Q: The target is NirD, the small subunit of nitrite reductase from Sulfidibacter corallicola.

Target sequence: MSSAPRWQVVGHIDQIPLRGARVVQTPLGNIALFRAAVDRVYALEDRCPHRGGPLSEGLVHNGRVTCPLHQYVIELDTGEAVYPDEGCVTTYPVRLEEGRIEIDLTGSRQTEPSPSGCAV

Starting minibinder sequence: NLQQLLNSPPGRMMRKEVEKFSEEEARDIIRILRRRINSPFTPPELKEFYRAFLEILRERFPHLFQ

Co-folded model of the target and the binder:
Amino acid sequence: MSSAPRWQVVGHIDQIPLRGARVVQTPLGNIALFRAAVDRVYALEDRCPHRGGPLSEGLVHNGRVTCPLHQYVIELDTGEAVYPDEGCVTTYPVRLEEGRIEIDLTGSRQTEPSPSGCAV
Amino acid sequence: NLQQLLNSPPGRMMRKEVEKFSEEEARDIIRILRRRINSPFTPPELKEFYRAFLEILRERFPHLFQ
């Protein structure tokens, strides 16, 4: 993979309701775009760490999303499950360019499995 | 069932998260949950999750349900 970011347009922020989500299909799989605030979008793998359910169907609150299957709470900025739960989902860098949502599909944790989850 | 969920570790975690909500956030989330519950496209299993969360909100913010 390239060491430089590769920004791709995946949508427009106006397509996502506040505290809602939109799923985009990519070569890496389904990615959930969460609109956590008026001008804040996070991009995470659309897969709950516990059983792989669609994280995009969760409830977005306070920079987190609660998964509907077993109510795991995931931090949107890191993809890590909130203690006492364990696990993580891949996050992707996001930028907004005049309302266009761009993501870098190289991701923050593409190449290294973690024995304790999605540590740095 | 709802009471089993509410008394389980996941239910306790959901309550701890709701304790942190502002009233503005709670109002927004109640609105979202009602729309999702009333949509014919929401699978029944998700509706049960949304109803459980709505009940927790009713317990914490009963004045928002008047």

A: The structures here are computed, and the effects on binding are predictions that no experiment has tested.

Q: What does M13Y+E25Y do to the starting binder?

A: It lowers predicted affinity, so the starting design remains the parent, the best so far. The binder's Met13, in helix 2, rests against target Val73. Its Glu25, in helix 3, forms a salt bridge with target Arg19, touches His61 and hydrogen-bonds to the Asn62 backbone. The variant has no reliable pose, and either tyrosine could be responsible.

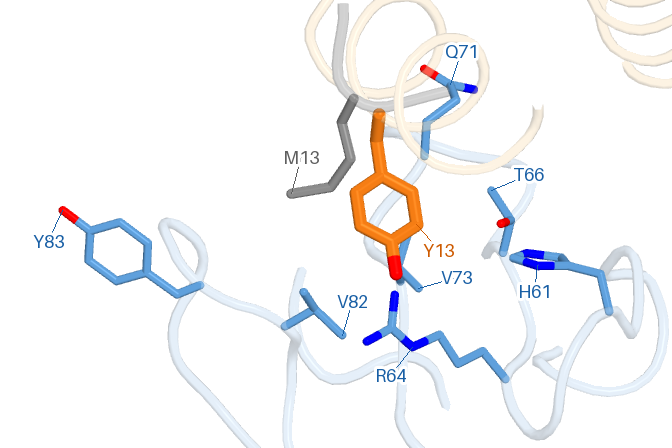
M13Y on the parent's pose near target Gln71 and Val73, with the old side chain gray, the new one orange and target residues blue. Here and below, any dashes link polar atoms that lie close in one sampled model; a bond that most other predictions lack is treated as absent in the text.

Q: What about L33K, in helix 3?

A: The variant is less likely to bind, by the model. The binder's Leu33 lies against target Leu59, and with lysine the model cannot place the binder confidently. A charged group is probably a poor partner for that nonpolar side chain.

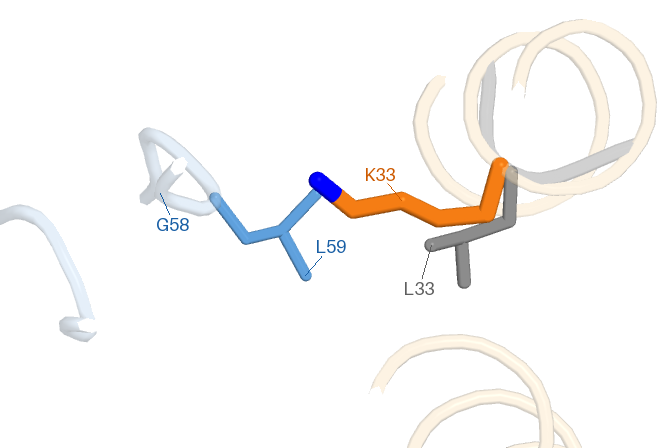
L33K on the parent's pose, beside target Gly58 and Leu59.

Q: How does D28W+Y50H compare?

A: Predicted affinity is about the same, and the parent stays. The binder's Asp28 pairs with target Arg19, while its Tyr50, in helix 4, hydrogen-bonds to the Glu57 backbone. The variant docks differently: Trp28 has no lasting contact, and His50 packs against and hydrogen-bonds to target Gln71. The tie therefore says little about either replacement in the original pose.

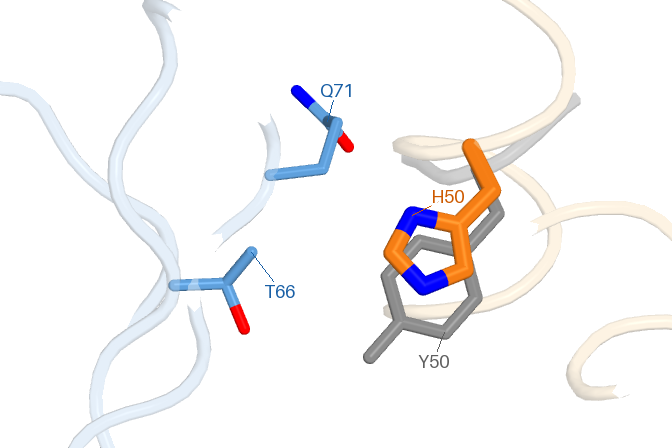
Y50H near target Thr66 and Gln71, with the parent laid onto the new pose.

Q: And D28Q alone?

A: The predicted effect is negative, and no dependable pose emerges. Glutamine is polar but neutral, so it cannot reproduce the salt bridge from the binder's Asp28 to target Arg19. That charge pair seems to help hold the parent's particular pose.

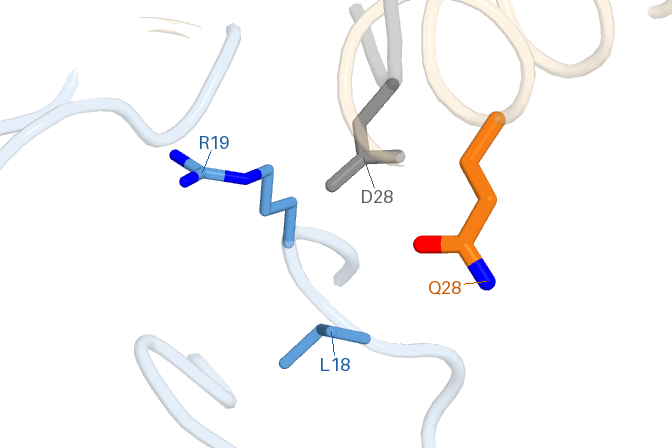
D28Q beside target Leu18 and Arg19.

Q: What happens with E17W, in helix 2?

A: Predicted affinity falls. The binder's Glu17 lies against target His61, Arg64 and Val73, making a salt bridge with the arginine. Tryptophan removes the charge and adds a bulky ring, either of which might explain why the binder's placement becomes uncertain.

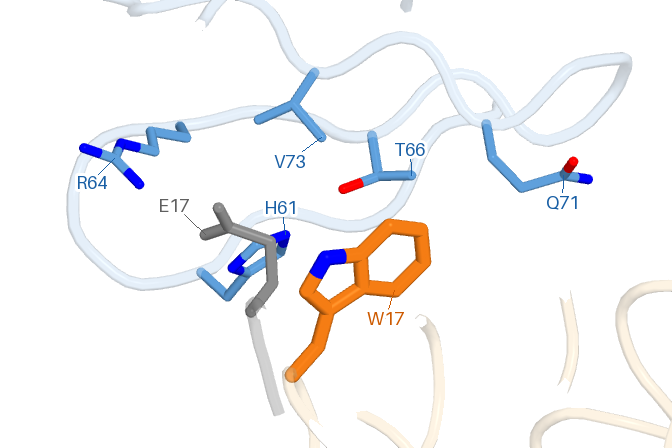
E17W among target His61, Arg64 and Val73.

Q: How does M13L+F49K fare?

A: By the model, it is much less likely to bind, and it has no convincing pose. The binder's Met13 touches target Val73, and its Phe49, in helix 4, covers Thr66, Pro68 and Gln71. Swapping that broad ring for a charged chain looks the harsher change, but the two replacements cannot be separated here.

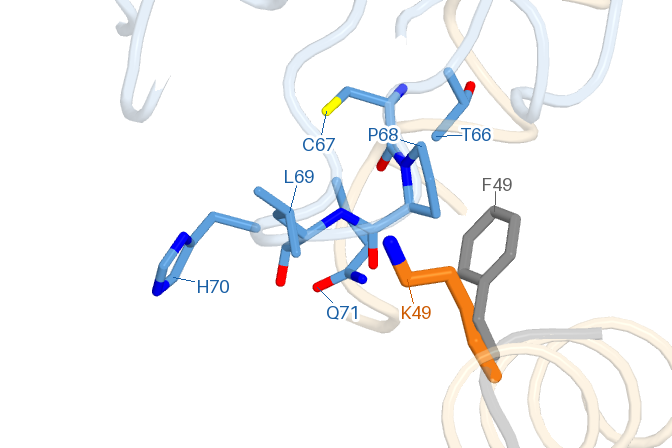
F49K on the parent's pose, near target Thr66, Pro68 and Gln71.

Q: What comes of K20L+E25T?

A: Predicted affinity rises, and this variant becomes the parent. In helix 2, the binder's Lys20 puts a positive charge near target Arg64, whereas Leu20 is neutral and only grazes Arg64 and Asn62. Thr25 gives up the glutamate's salt bridge and hydrogen bond, keeping just faint contact with target Arg19, His61 and Asn62. Relief of charge repulsion is a plausible benefit, though neither replacement can be credited alone.

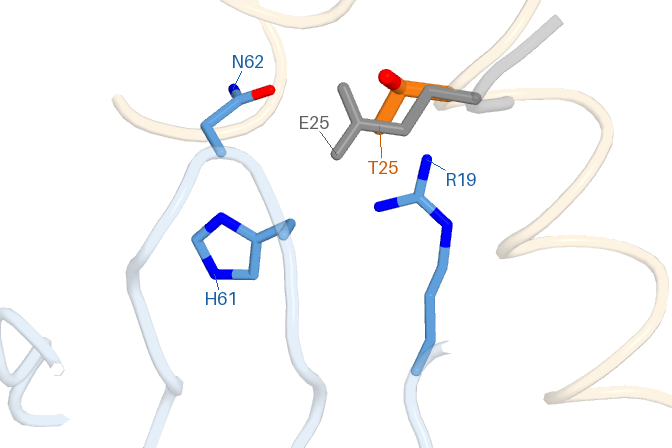
E25T beside target Arg19, His61 and Asn62.

Q: What about F21M, in the loop between helices 2 and 3?

A: Its predicted effect is negative. Like the binder's Phe21, methionine rests on target His61. The binder's Glu17 gains hydrogen bonds to His61 and Asn62, while its Asp28 loses packing against target Arg19. The contacts give no clear explanation, but a flat ring may suit the histidine better than a flexible chain does.

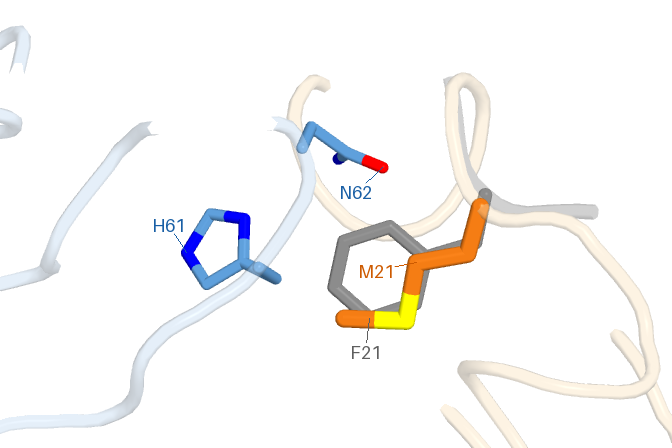
F21M next to target His61 and Asn62.

Q: What does E17K do?

A: Predicted affinity drops sharply, and the model finds no trustworthy pose. The binder's Glu17 offers a negative charge to target Arg64. Lysine reverses it, presumably turning attraction into repulsion.

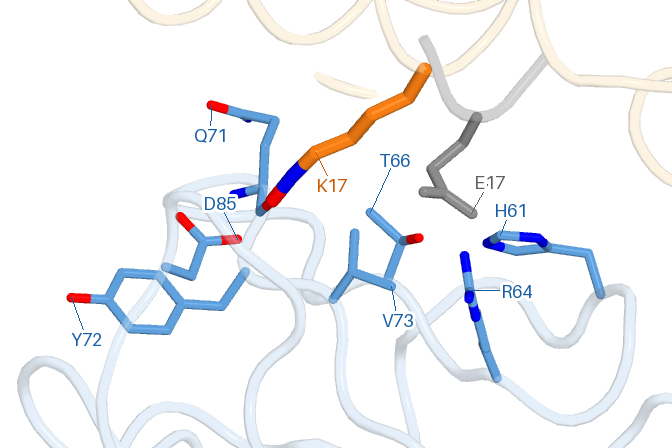
E17K near target His61, Arg64 and Val73.

Q: And L33F?

A: The predicted effect is roughly neutral, so the parent keeps Leu33. Phenylalanine also meets target Leu59, but the pose shifts, bringing binder residues Glu17, Phe21 and Ile29 against that leucine too. Meanwhile, the binder's Met13 leaves target Val73, and Glu17 loses both its His61 contact and its Arg64 salt bridge. The extra nonpolar packing may offset those losses.

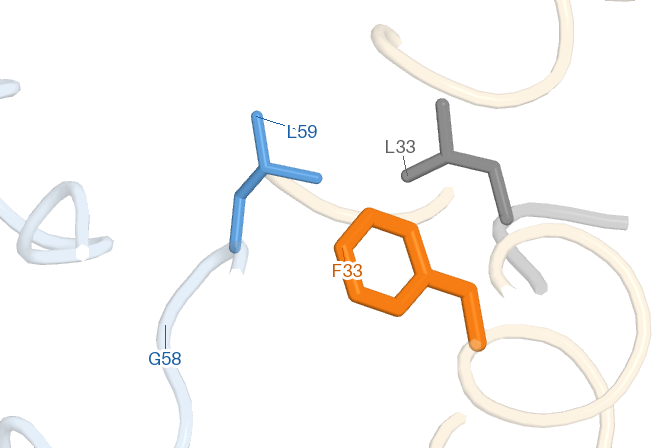
L33F beside target Gly58 and Leu59.

Q: How does F21Q+T25E turn out?

A: This variant is far less likely to bind, by the model, and its pose is unresolved. It removes the binder's ring from target His61 and returns the lightly touching Thr25 to glutamate. Since the starting design docks with Glu25, suspicion falls more on Gln21, though the pair does not isolate it.

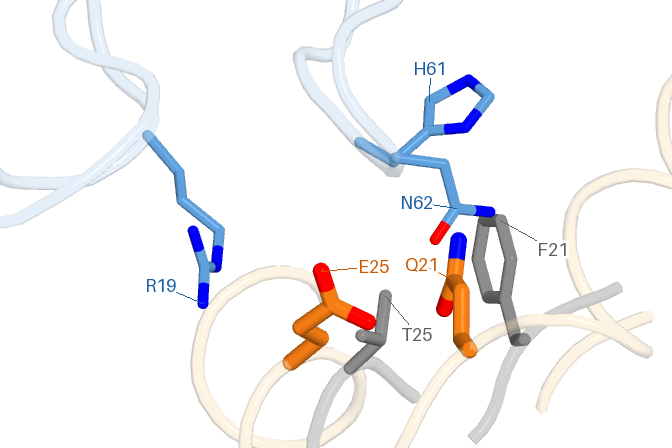
F21Q+T25E near target Arg19, His61 and Asn62.

Q: What is the result of K16R, in helix 2?

A: The predicted effect is positive, making this the new parent. The binder's Lys16 has no consistent target contact, while arginine just reaches target Tyr83 and Pro84. Its longer side chain and flat tip may settle against those rings, although such light contact explains the gain only weakly.

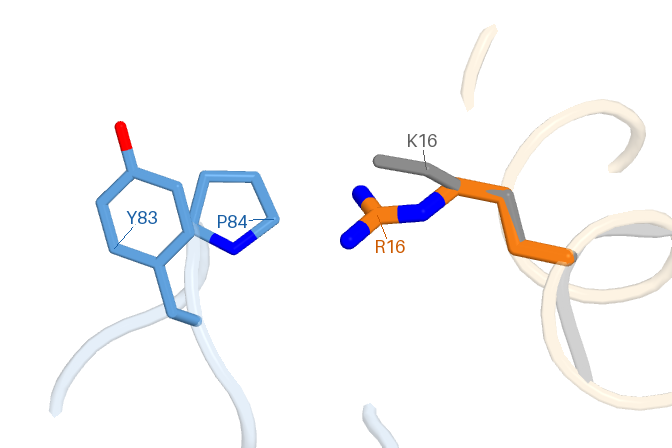
K16R near target Tyr83 and Pro84.

Q: What about M13R?

A: The variant is more likely to bind, by the model, and is carried forward. The binder's Met13 packs only against target Val73. Arginine instead lies along target Gln71, Tyr72 and Asp85, forming a salt bridge with Asp85 and a hydrogen bond to the His70 backbone. The binder's Pro10 also gains contact with His70. Arginine probably suits this site because its long stem can pack while its charged tip reaches polar partners.

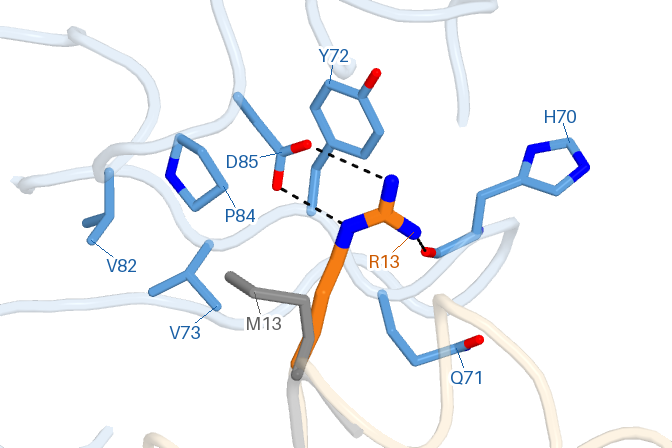
M13R among target His70, Gln71, Tyr72 and Asp85.

Q: How does R16Q+Y50W compare?

A: Predicted affinity is much lower. The binder's Gln16 loses the arginine's light touch on target Pro84. Trp50 trades the tyrosine's hydrogen bond to the target Glu57 backbone for packing on Gly58, Leu59 and Pro68. Elsewhere, the binder's Ile29 gains contact with Leu59 and its Arg36 bonds to the Glu57 backbone, but its Phe49 leaves Leu59 and Thr66, and its Pro10 leaves His70. The larger ring may displace Phe49, though either replacement could contribute to the drop.

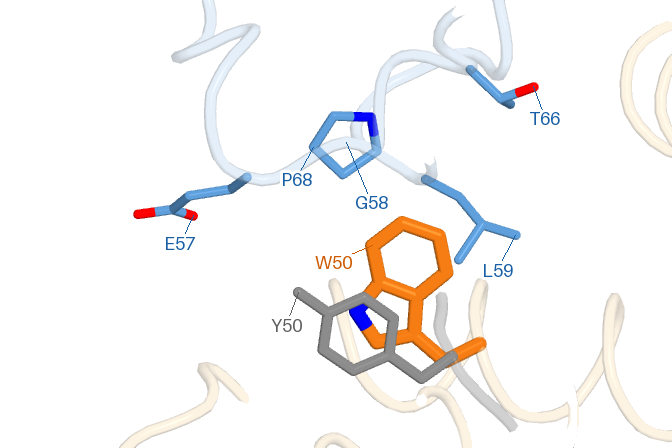
Y50W near target Glu57, Gly58, Leu59 and Pro68.

Q: What happens with P10G, in helix 2?

A: Predicted affinity is higher, and the variant takes over as parent. The binder's Pro10 presses against target His70 and Gln71, which glycine only brushes. Reduced contact does not itself explain the gain. Removing the rigid ring might let the helix settle more comfortably against the target.

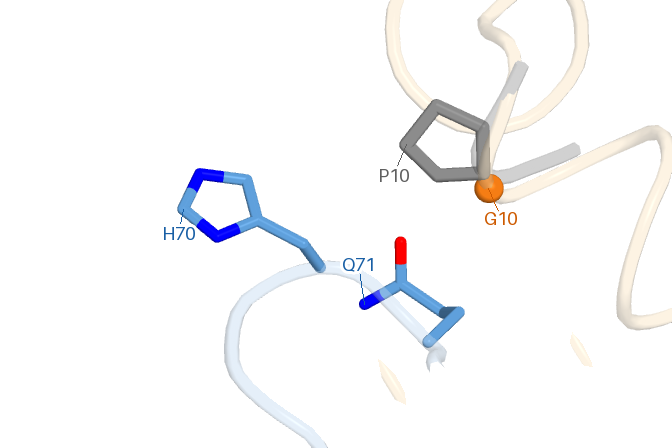
P10G beside target His70 and Gln71.

Q: And E17Y?

A: The predicted effect is strongly negative. The binder's Tyr17 still lies against target Arg64 and Val73, but lacks the glutamate's salt bridge and His61 contact. With tryptophan and lysine also unfavorable here, the site appears to prefer a negative charge over bulk.

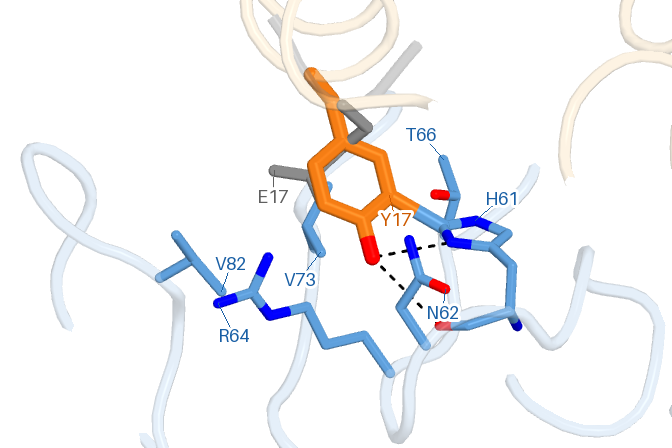
E17Y near target His61, Arg64 and Val73.

Q: What does I29V+P43S do?

A: It leaves predicted affinity essentially unchanged, and the parent is retained. In helix 3, the binder's Ile29 touches target Arg19 and Leu59, while the shorter valine keeps only Leu59. At binder position 43, in a loop, neither proline nor serine makes a steady target contact. A slightly smaller nonpolar residue seems tolerable at 29, at least in this combination.

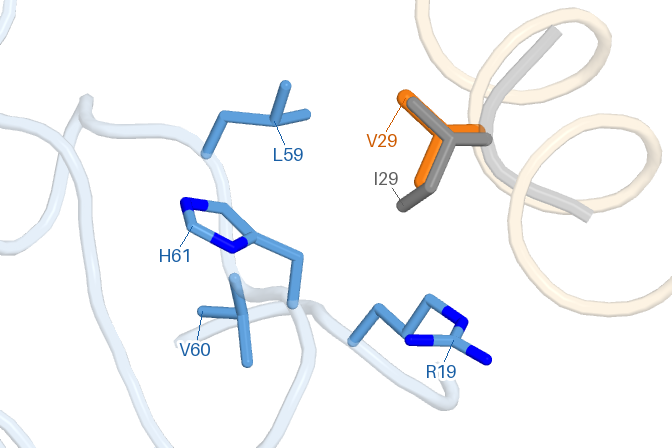
I29V beside target Arg19 and Leu59.

Q: How does F21R fare?

A: The model makes it much less likely to bind. The binder's Phe21 sits on target His61, whereas the variant adopts a different pose, with Arg21 hydrogen-bonding to target Gln71 and the Leu69 backbone. Those bonds apparently do not make up for losing the original arrangement.

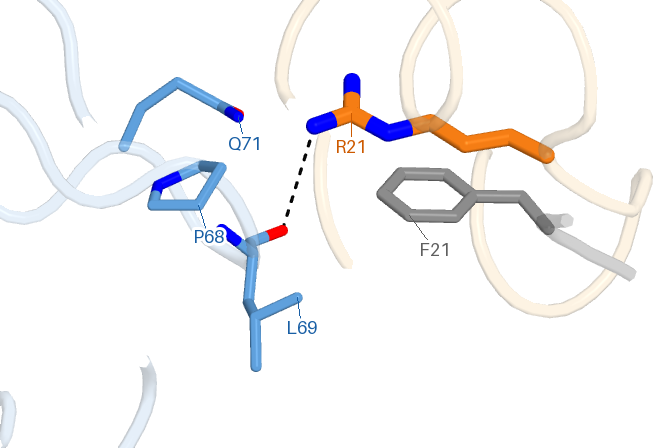
F21R near target Leu69 and Gln71, with the parent laid onto the new pose.

Q: Which design is best overall?

A: It is the one carrying P10G+M13R+K16R+K20L+E25T. Its predicted affinity is far higher than the starting design's, and its interface is modeled with confidence.

Final sequence: NLQQLLNSPGGRRMRREVELFSEETARDIIRILRRRINSPFTPPELKEFYRAFLEILRERFPHLFQ

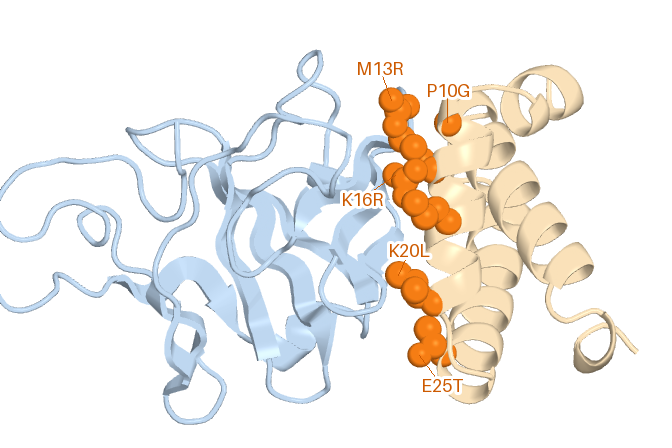
The final complex, with the target pale blue, the binder pale orange and the side chains that differ from the start as orange spheres.

Q: What does this target want from a binder?

A: The predictions favor a nonpolar core flanked by matched charges. Binder residues Ile29, Leu33, Phe49 and Phe53 gather around target Leu59, with the two phenylalanines also covering Thr66. Valine at 29, alongside P43S, and phenylalanine at 33 are tolerated without gain. The binder's Phe21 rests on target His61 and is preferred to every alternative tried.

Around this core, the predictions favor arginine at binder position 13 for target Asp85 and the His70 backbone, glutamate at 17 for target Arg64, and aspartate at 28 for target Arg19. The binder's Arg36 hydrogen-bonds to the target backbone at Arg19 and Gly58, and its Tyr50 does so at Glu57. Binder residues Met14, Ile32 and Leu46 add packing, though they, Arg36 and Phe53 are never varied. At the binder's edges, the model prefers Gly10, Arg16 and the pair of Leu20 and Thr25, all of which touch the target only lightly.

The predictions argue against lysine facing target Leu59 or Arg64, an aromatic ring at binder position 17, and glutamine at 28. Lysine at 49 and tryptophan at 50 are also suspect, although each appears only alongside another replacement.